# Designing a minibinder for a Rhizophlyctis rosea FMN reductase-like protein

The starting design is a 68-residue minibinder that rests mainly through its second and third helices on an NADPH-dependent FMN reductase-like domain-containing protein from Rhizophlyctis rosea.

Target: MRSFHSIARPLFRNAPPTTIHRSPFPALTLNPVHSYPFSIRLSSSSTKPFTYAIIHGSVRPNRLGERLVKFLQAEITERGDKALIVEANGIPTLEKKYAEYIAAKEEPPAGLHAIHENLTTADGFVVVTAEYNSTMPPGLTNVMDYFLPEYNRKPALISSYSYGIFGGIRASTAARSFLSNLGLITLPSHFPVPNLGDKVILPNGKLVDKSFKGRVKIVLDELDWVTDAIRSKRERDVKG

Starting design: MTAEEIVEKEMKVLERMFDKEMAKLMIRIFKKKAGDNPEQLQQILDELEEIKQLYIDTGFIEASEDDN

The two are predicted to dock like this:
Amino acid sequence: MRSFHSIARPLFRNAPPTTIHRSPFPALTLNPVHSYPFSIRLSSSSTKPFTYAIIHGSVRPNRLGERLVKFLQAEITERGDKALIVEANGIPTLEKKYAEYIAAKEEPPAGLHAIHENLTTADGFVVVTAEYNSTMPPGLTNVMDYFLPEYNRKPALISSYSYGIFGGIRASTAARSFLSNLGLITLPSHFPVPNLGDKVILPNGKLVDKSFKGRVKIVLDELDWVTDAIRSKRERDVKG
Amino acid sequence: MTAEEIVEKEMKVLERMFDKEMAKLMIRIFKKKAGDNPEQLQQILDELEEIKQLYIDTGFIEASEDDN
């Protein structure tokens, strides 16, 4: 549980600022940037695509959050990245963690193998939460509590929502605490969506209130930046 | 305090909790919800104050002299 102590010490040494800048397209090609077709890619997103897991914790029949999930999936996809959806629907109440089933050579409840694969593949997370009594809905915590190592050293963006004018921002504080204890690195920014409904986002995920367009870009730019930094470090550690 | 002074103070609170762009968005939403109804505006501001205190209590923002 307290693995963030080890993360803080052994992984964040005083790396020279130029190491990451030069690693992928080296100066091995040796020419000035403008002589290569990749110069724009090196400056903007040399490690894309990223894979994000969008976690949708609602199990209600007419799920308001579904349109927000579809909007975020479309935004991530438009940026050239992949968005995997993790649904809490159909997942039974936790009795054993996924790893306990695996260690015992028992078949876990249906759906957990696919969720494990999606969480493992993800470079980062987008956690979409309603607000039930100032905290996260039980479906969200239930599905996420099945897993632990799949989250380690990966970033998370929190997106809260409500019908009301505050957009679930009380649940965001509970979510930060919960996600940090799972080993996720929560972004400073989060994406609350007040007044969620047809005047903001249509059921198919299409944005109506364009004032959210700039805001979503800001938080997804931050998510990409942190994801790139962390994934690059994880990849270096595995290969080296 | 005037209505303008109240809005300016709440803008700064929201900027501490989020960022300037989200603060602008939420202020617009609060004004639209309240319209010309001062009781509705005050209810919204009272609830925001509770949420601000939650953010202070959980350590996501620091208290300022204006909070005390």

The binder covers a hydrophobic patch formed by the target's Ile165, Phe166, Ile169, Pro192 and Pro194, and makes salt bridges to the target's Arg170, Asp209 and Arg215. All structures here, and every judgment of whether a change helps binding, are computed rather than measured. Each candidate alters the working design, the best so far.

1. D19P replaces the binder's loop residue Asp19, which forms a salt bridge with the target's Arg215. The change yields a binder predicted to grip much less firmly than the starting design. No reliable bound arrangement emerges. Losing the charge pair is a likely cause, and proline may also strain the loop.

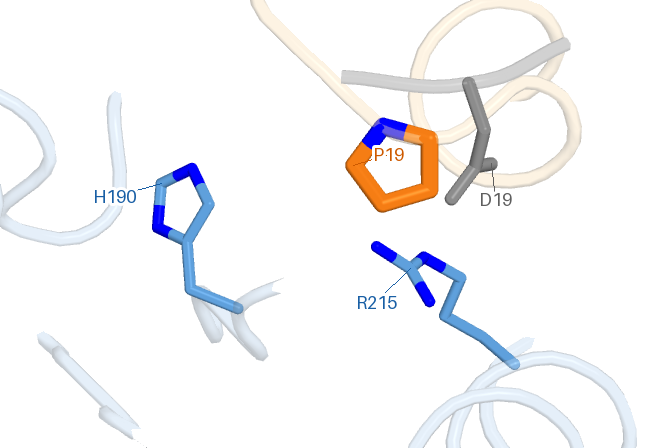
D19P overlaid on the earlier design's pose near target His190 and Arg215, with the old side chain gray, the new one orange and target residues blue. In every panel, a dashed line is a polar contact in that particular model; some don't hold up in repeat predictions, and the text doesn't count them.

2. F18W enlarges the binder's Phe18, a loop residue lying against the target's Ile169 and His190. With this change, the design is expected to bind less strongly. Tryptophan keeps both partners, but the binder's Phe60 loses the target's Thr173 while its Met26 gains the target's Pro194. The larger ring may shift how the binder sits.

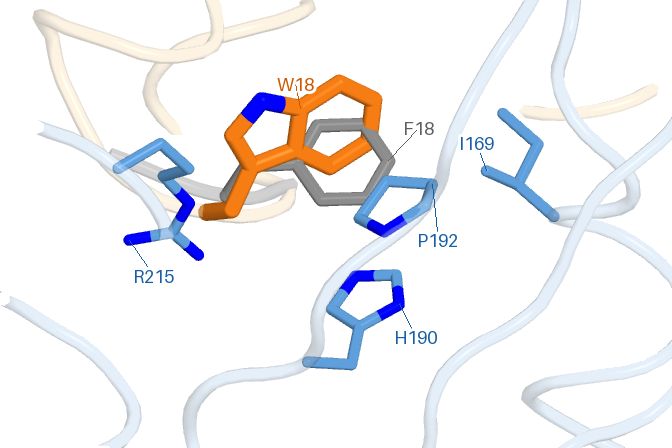
F18W beside target Ile169, His190, Pro192 and Arg215.

3. D19W puts a bulky aromatic in place of the aspartate paired with the target's Arg215. This candidate is a much weaker binder in the predictions, and its placement is uncertain. Two very different replacements now fare alike, suggesting that the aspartate itself matters, probably through its charge.

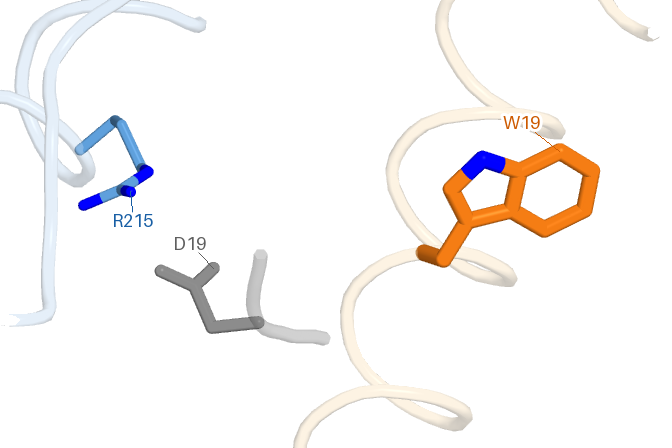
D19W overlaid on the earlier design's pose near target Arg215.

4. E21G removes the side chain of the binder's Glu21, which touches the target's Ile218 from helix 2. The result is predicted to grip more firmly and becomes the working design. Glycine only grazes the target's Arg215, but the binder's Met17 gains a backbone hydrogen bond to the target's His190, and its Met22 trades the target's Pro194 for Phe191. Removing a charged group from beside a hydrophobic residue may let this region settle.

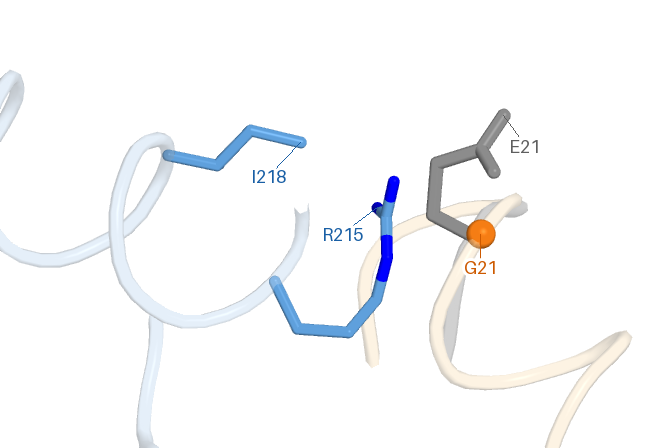
E21G near target Arg215 and Ile218.

5. I51A shortens the binder's Ile51, in helix 3, which contacts the target's Phe166, Ile169 and Arg170. So changed, the design is expected to bind much less strongly. Alanine no longer reaches Phe166, and the hydrogen bond from the binder's Met17 disappears. The change probably leaves a hollow in the hydrophobic center of the interface.

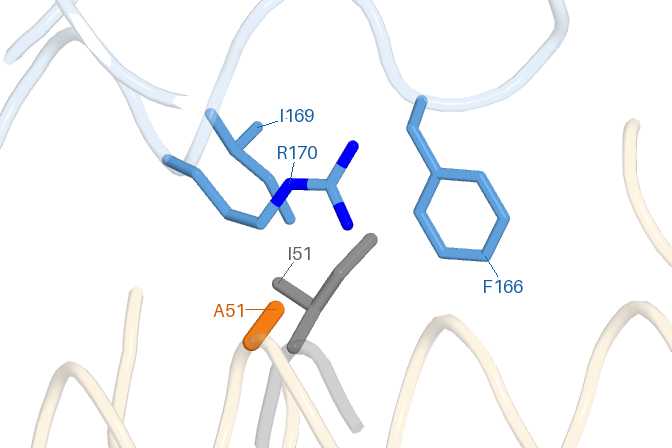
I51A beside target Phe166, Ile169 and Arg170.

6. F18Y adds a hydroxyl to the binder's Phe18, now nestled against the target's Ile169, His190 and Pro192. This variant is computed to be a much weaker binder. Tyrosine keeps those neighbors, and the binder's Thr58 even gains a hydrogen bond to the target's Thr173, though its Met22 loses the target's Phe191. The contacts hardly explain so large a drop; burying a polar hydroxyl may be costly.

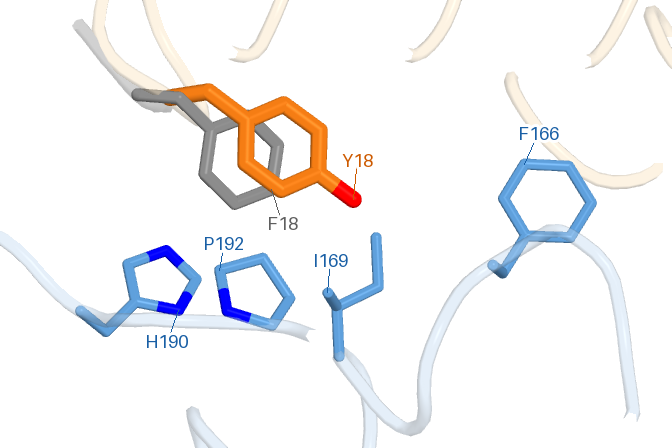
F18Y among target Phe166, Ile169, His190 and Pro192.

7. I29V trims the binder's Ile29, in helix 2, which sits against the target's Ile165 and Pro194. This yields a firmer predicted grip, and the working design now carries E21G and I29V. Valine keeps both partners, while the binder's Leu25 gains the target's Ser211 and its Ile44 gains the target's Phe166. The smaller side chain may seat the helices better, although several contacts with the target's His190 and Phe191 lapse.

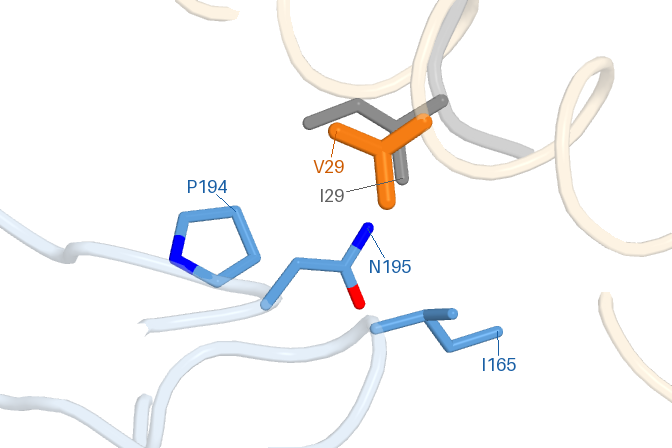
I29V near target Ile165, Pro194 and Asn195.

8. L25I reshapes the binder's Leu25, which meets the target's Ser211, Phe212 and Arg215 from helix 2. With this change, the design is expected to bind less strongly. Isoleucine touches the same residues, but the binder's Ile44 loses the target's Phe166, while other contacts appear. Branching next to the backbone may suit this helical position less well, though the contacts give no clear answer.

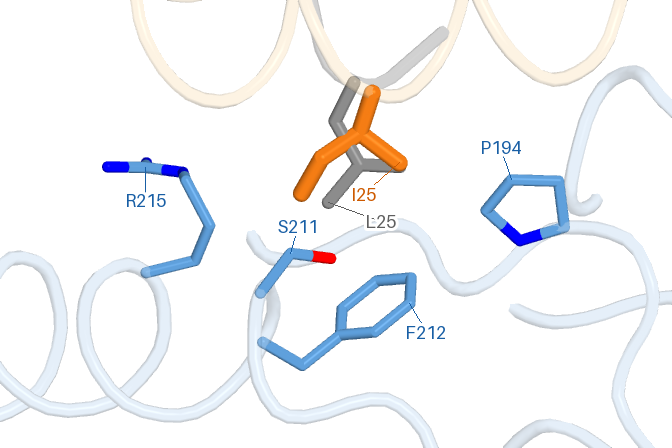
L25I beside target Pro194, Ser211, Phe212 and Arg215.

9. N37D puts a negative charge on the binder's Asn37, a loop residue with no lasting target contact. The candidate is predicted to be about as effective as the working design, which stays unchanged. Aspartate also remains clear of the target, which probably explains the tolerance. Elsewhere, a salt bridge forms between the binder's Glu50 and the target's Arg170.

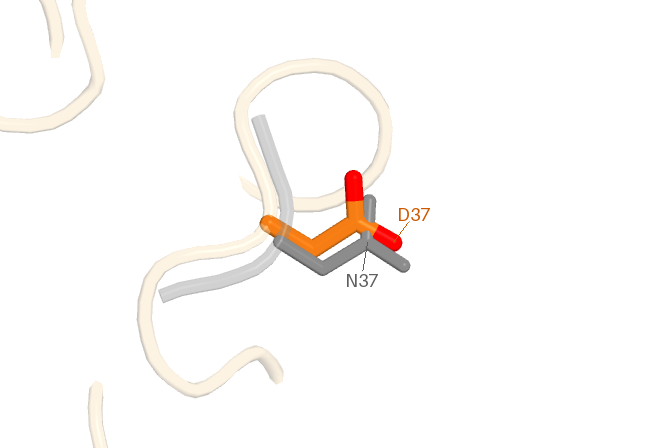
N37D, with no target residue close enough to draw.

10. M26F places an aromatic ring at the binder's Met26, in helix 2, which touches the target's Phe166. The resulting binder is predicted to grip more firmly, so M26F joins the working design. Phenylalanine keeps Phe166 and also reaches the target's Pro192 and Pro194. The binder's Leu25 gains Pro194 too, and its Glu50 pairs with the target's Arg170. A flat, rigid ring probably fills this hydrophobic surface better than flexible methionine.

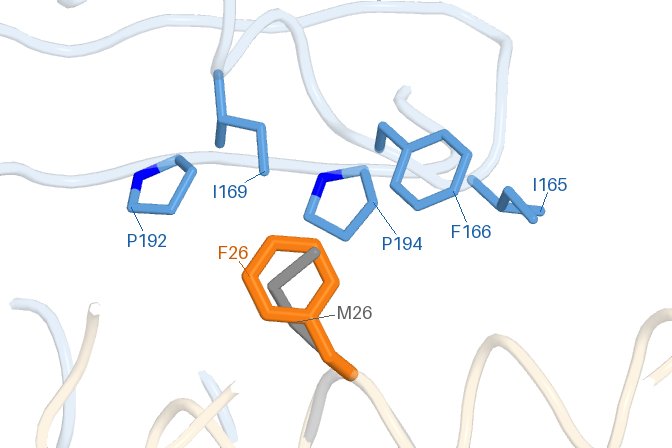
M26F among target Ile165, Phe166, Ile169, Pro192 and Pro194.

11. F60L swaps out the binder's Phe60, a loop residue resting on the target's Thr173 and Arg176. The design is then expected to bind about as strongly, and the change is not kept. Leucine holds both contacts, suggesting that this spot does not need an aromatic ring.

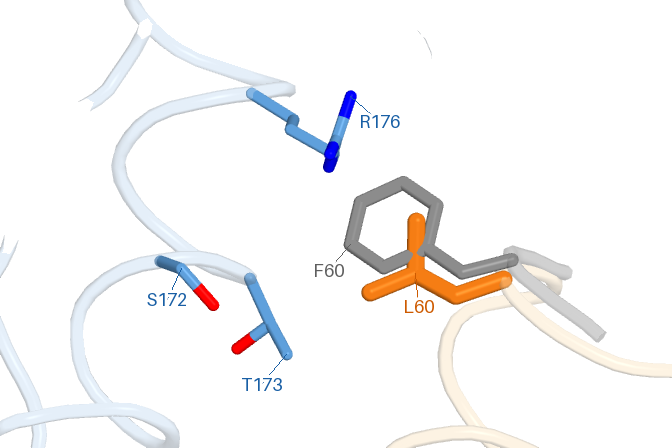
F60L near target Ser172, Thr173 and Arg176.

12. L54K introduces a positive charge at the binder's Leu54, in helix 3, which lies along the target's Arg170. This variant is a weaker binder by prediction. Lysine leaves Arg170 and only brushes the target's Ser134 and Thr173, and the salt bridge from the binder's Glu50 is lost. Repulsion from the arginine and lost hydrophobic contact are both plausible causes.

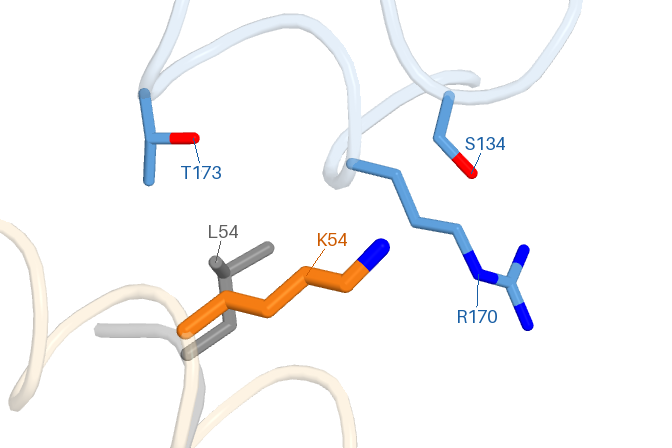
L54K near target Ser134, Arg170 and Thr173.

13. K32E reverses the charge of the binder's Lys32, a helix 2 residue with no persistent target contact. The predicted grip is about as firm as before, and the working design stands. Glutamate just skims the target's Asn195, while the binder's Ile44 loses the target's Phe166. Charge seems to matter little at this fringe position.

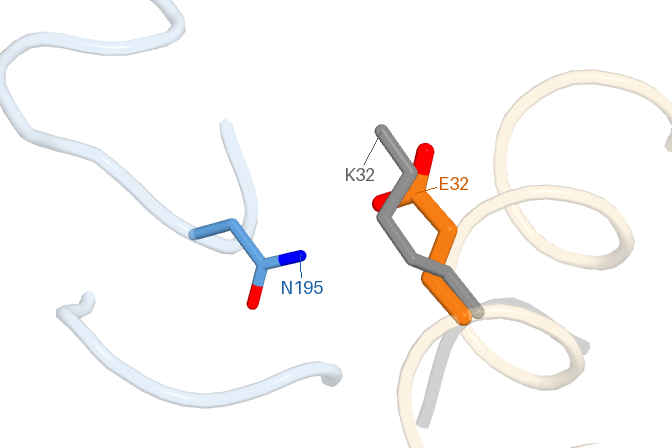
K32E near target Asn195.

14. N37D returns, now alongside M26F, with the binder's Asn37 still out of steady contact with the target. The design is again expected to bind about as strongly, and the change is set aside. Aspartate finds no partner. This time the salt bridge between the binder's Glu50 and the target's Arg170 vanishes, suggesting that it comes and goes with little consequence.

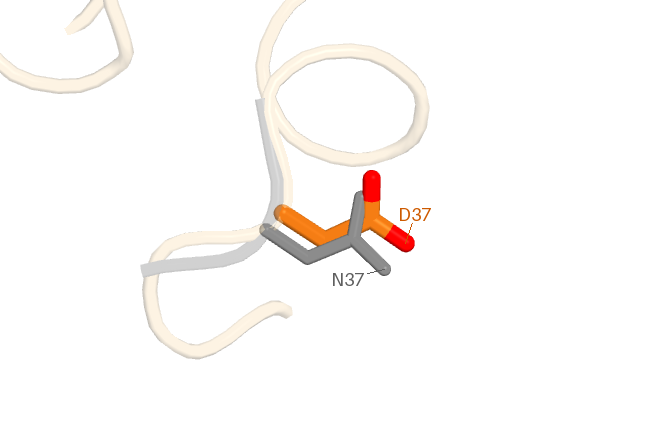
N37D, again with no target residue near enough to draw.

15. F18S replaces the binder's ring against the target's Ile169, His190 and Pro192 with a small polar side chain. The candidate is predicted to be a much weaker binder, with no dependable bound arrangement. Taken with tryptophan and tyrosine, serine suggests that this site selects for both the size and the nonpolar character of phenylalanine.

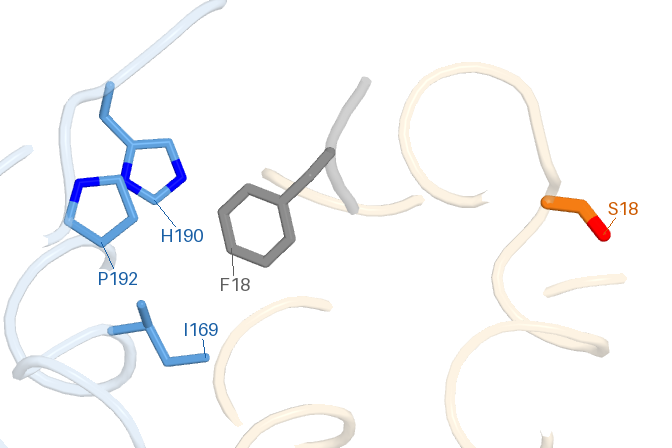
F18S overlaid on the earlier design's pose near target Ile169, His190 and Pro192.

The best design overall carries E21G, M26F and I29V. It is predicted to bind much more strongly than the start, with a confidently modelled interface.

Final design: MTAEEIVEKEMKVLERMFDKGMAKLFIRVFKKKAGDNPEQLQQILDELEEIKQLYIDTGFIEASEDDN

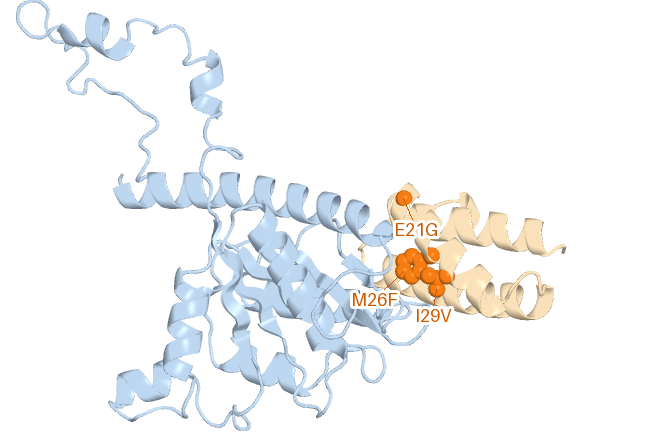
The final complex, with the target pale blue, the binder pale orange and side chains that differ from the start as orange spheres.

The predictions favor closely fitted hydrophobic side chains over the target's patch from Ile165 to Pro194: phenylalanine at binder positions 18 and 26, leucine at 25, valine at 29 and isoleucine at 51. Around that center, they favor aspartate at 19 facing the target's Arg215, leucine at 54 along its Arg170, and glycine over glutamate at 21. The binder's Arg28 and Glu47 also pair with the target's Asp209 and Arg170, respectively, though neither was varied. Position 60 accepts leucine or phenylalanine, and positions 32 and 37 tolerate a negative charge. The predictions argue against resizing Phe18 or making it polar, giving up Asp19, branching position 25 near the backbone, hollowing out position 51, or placing a positive charge beside the target's Arg170.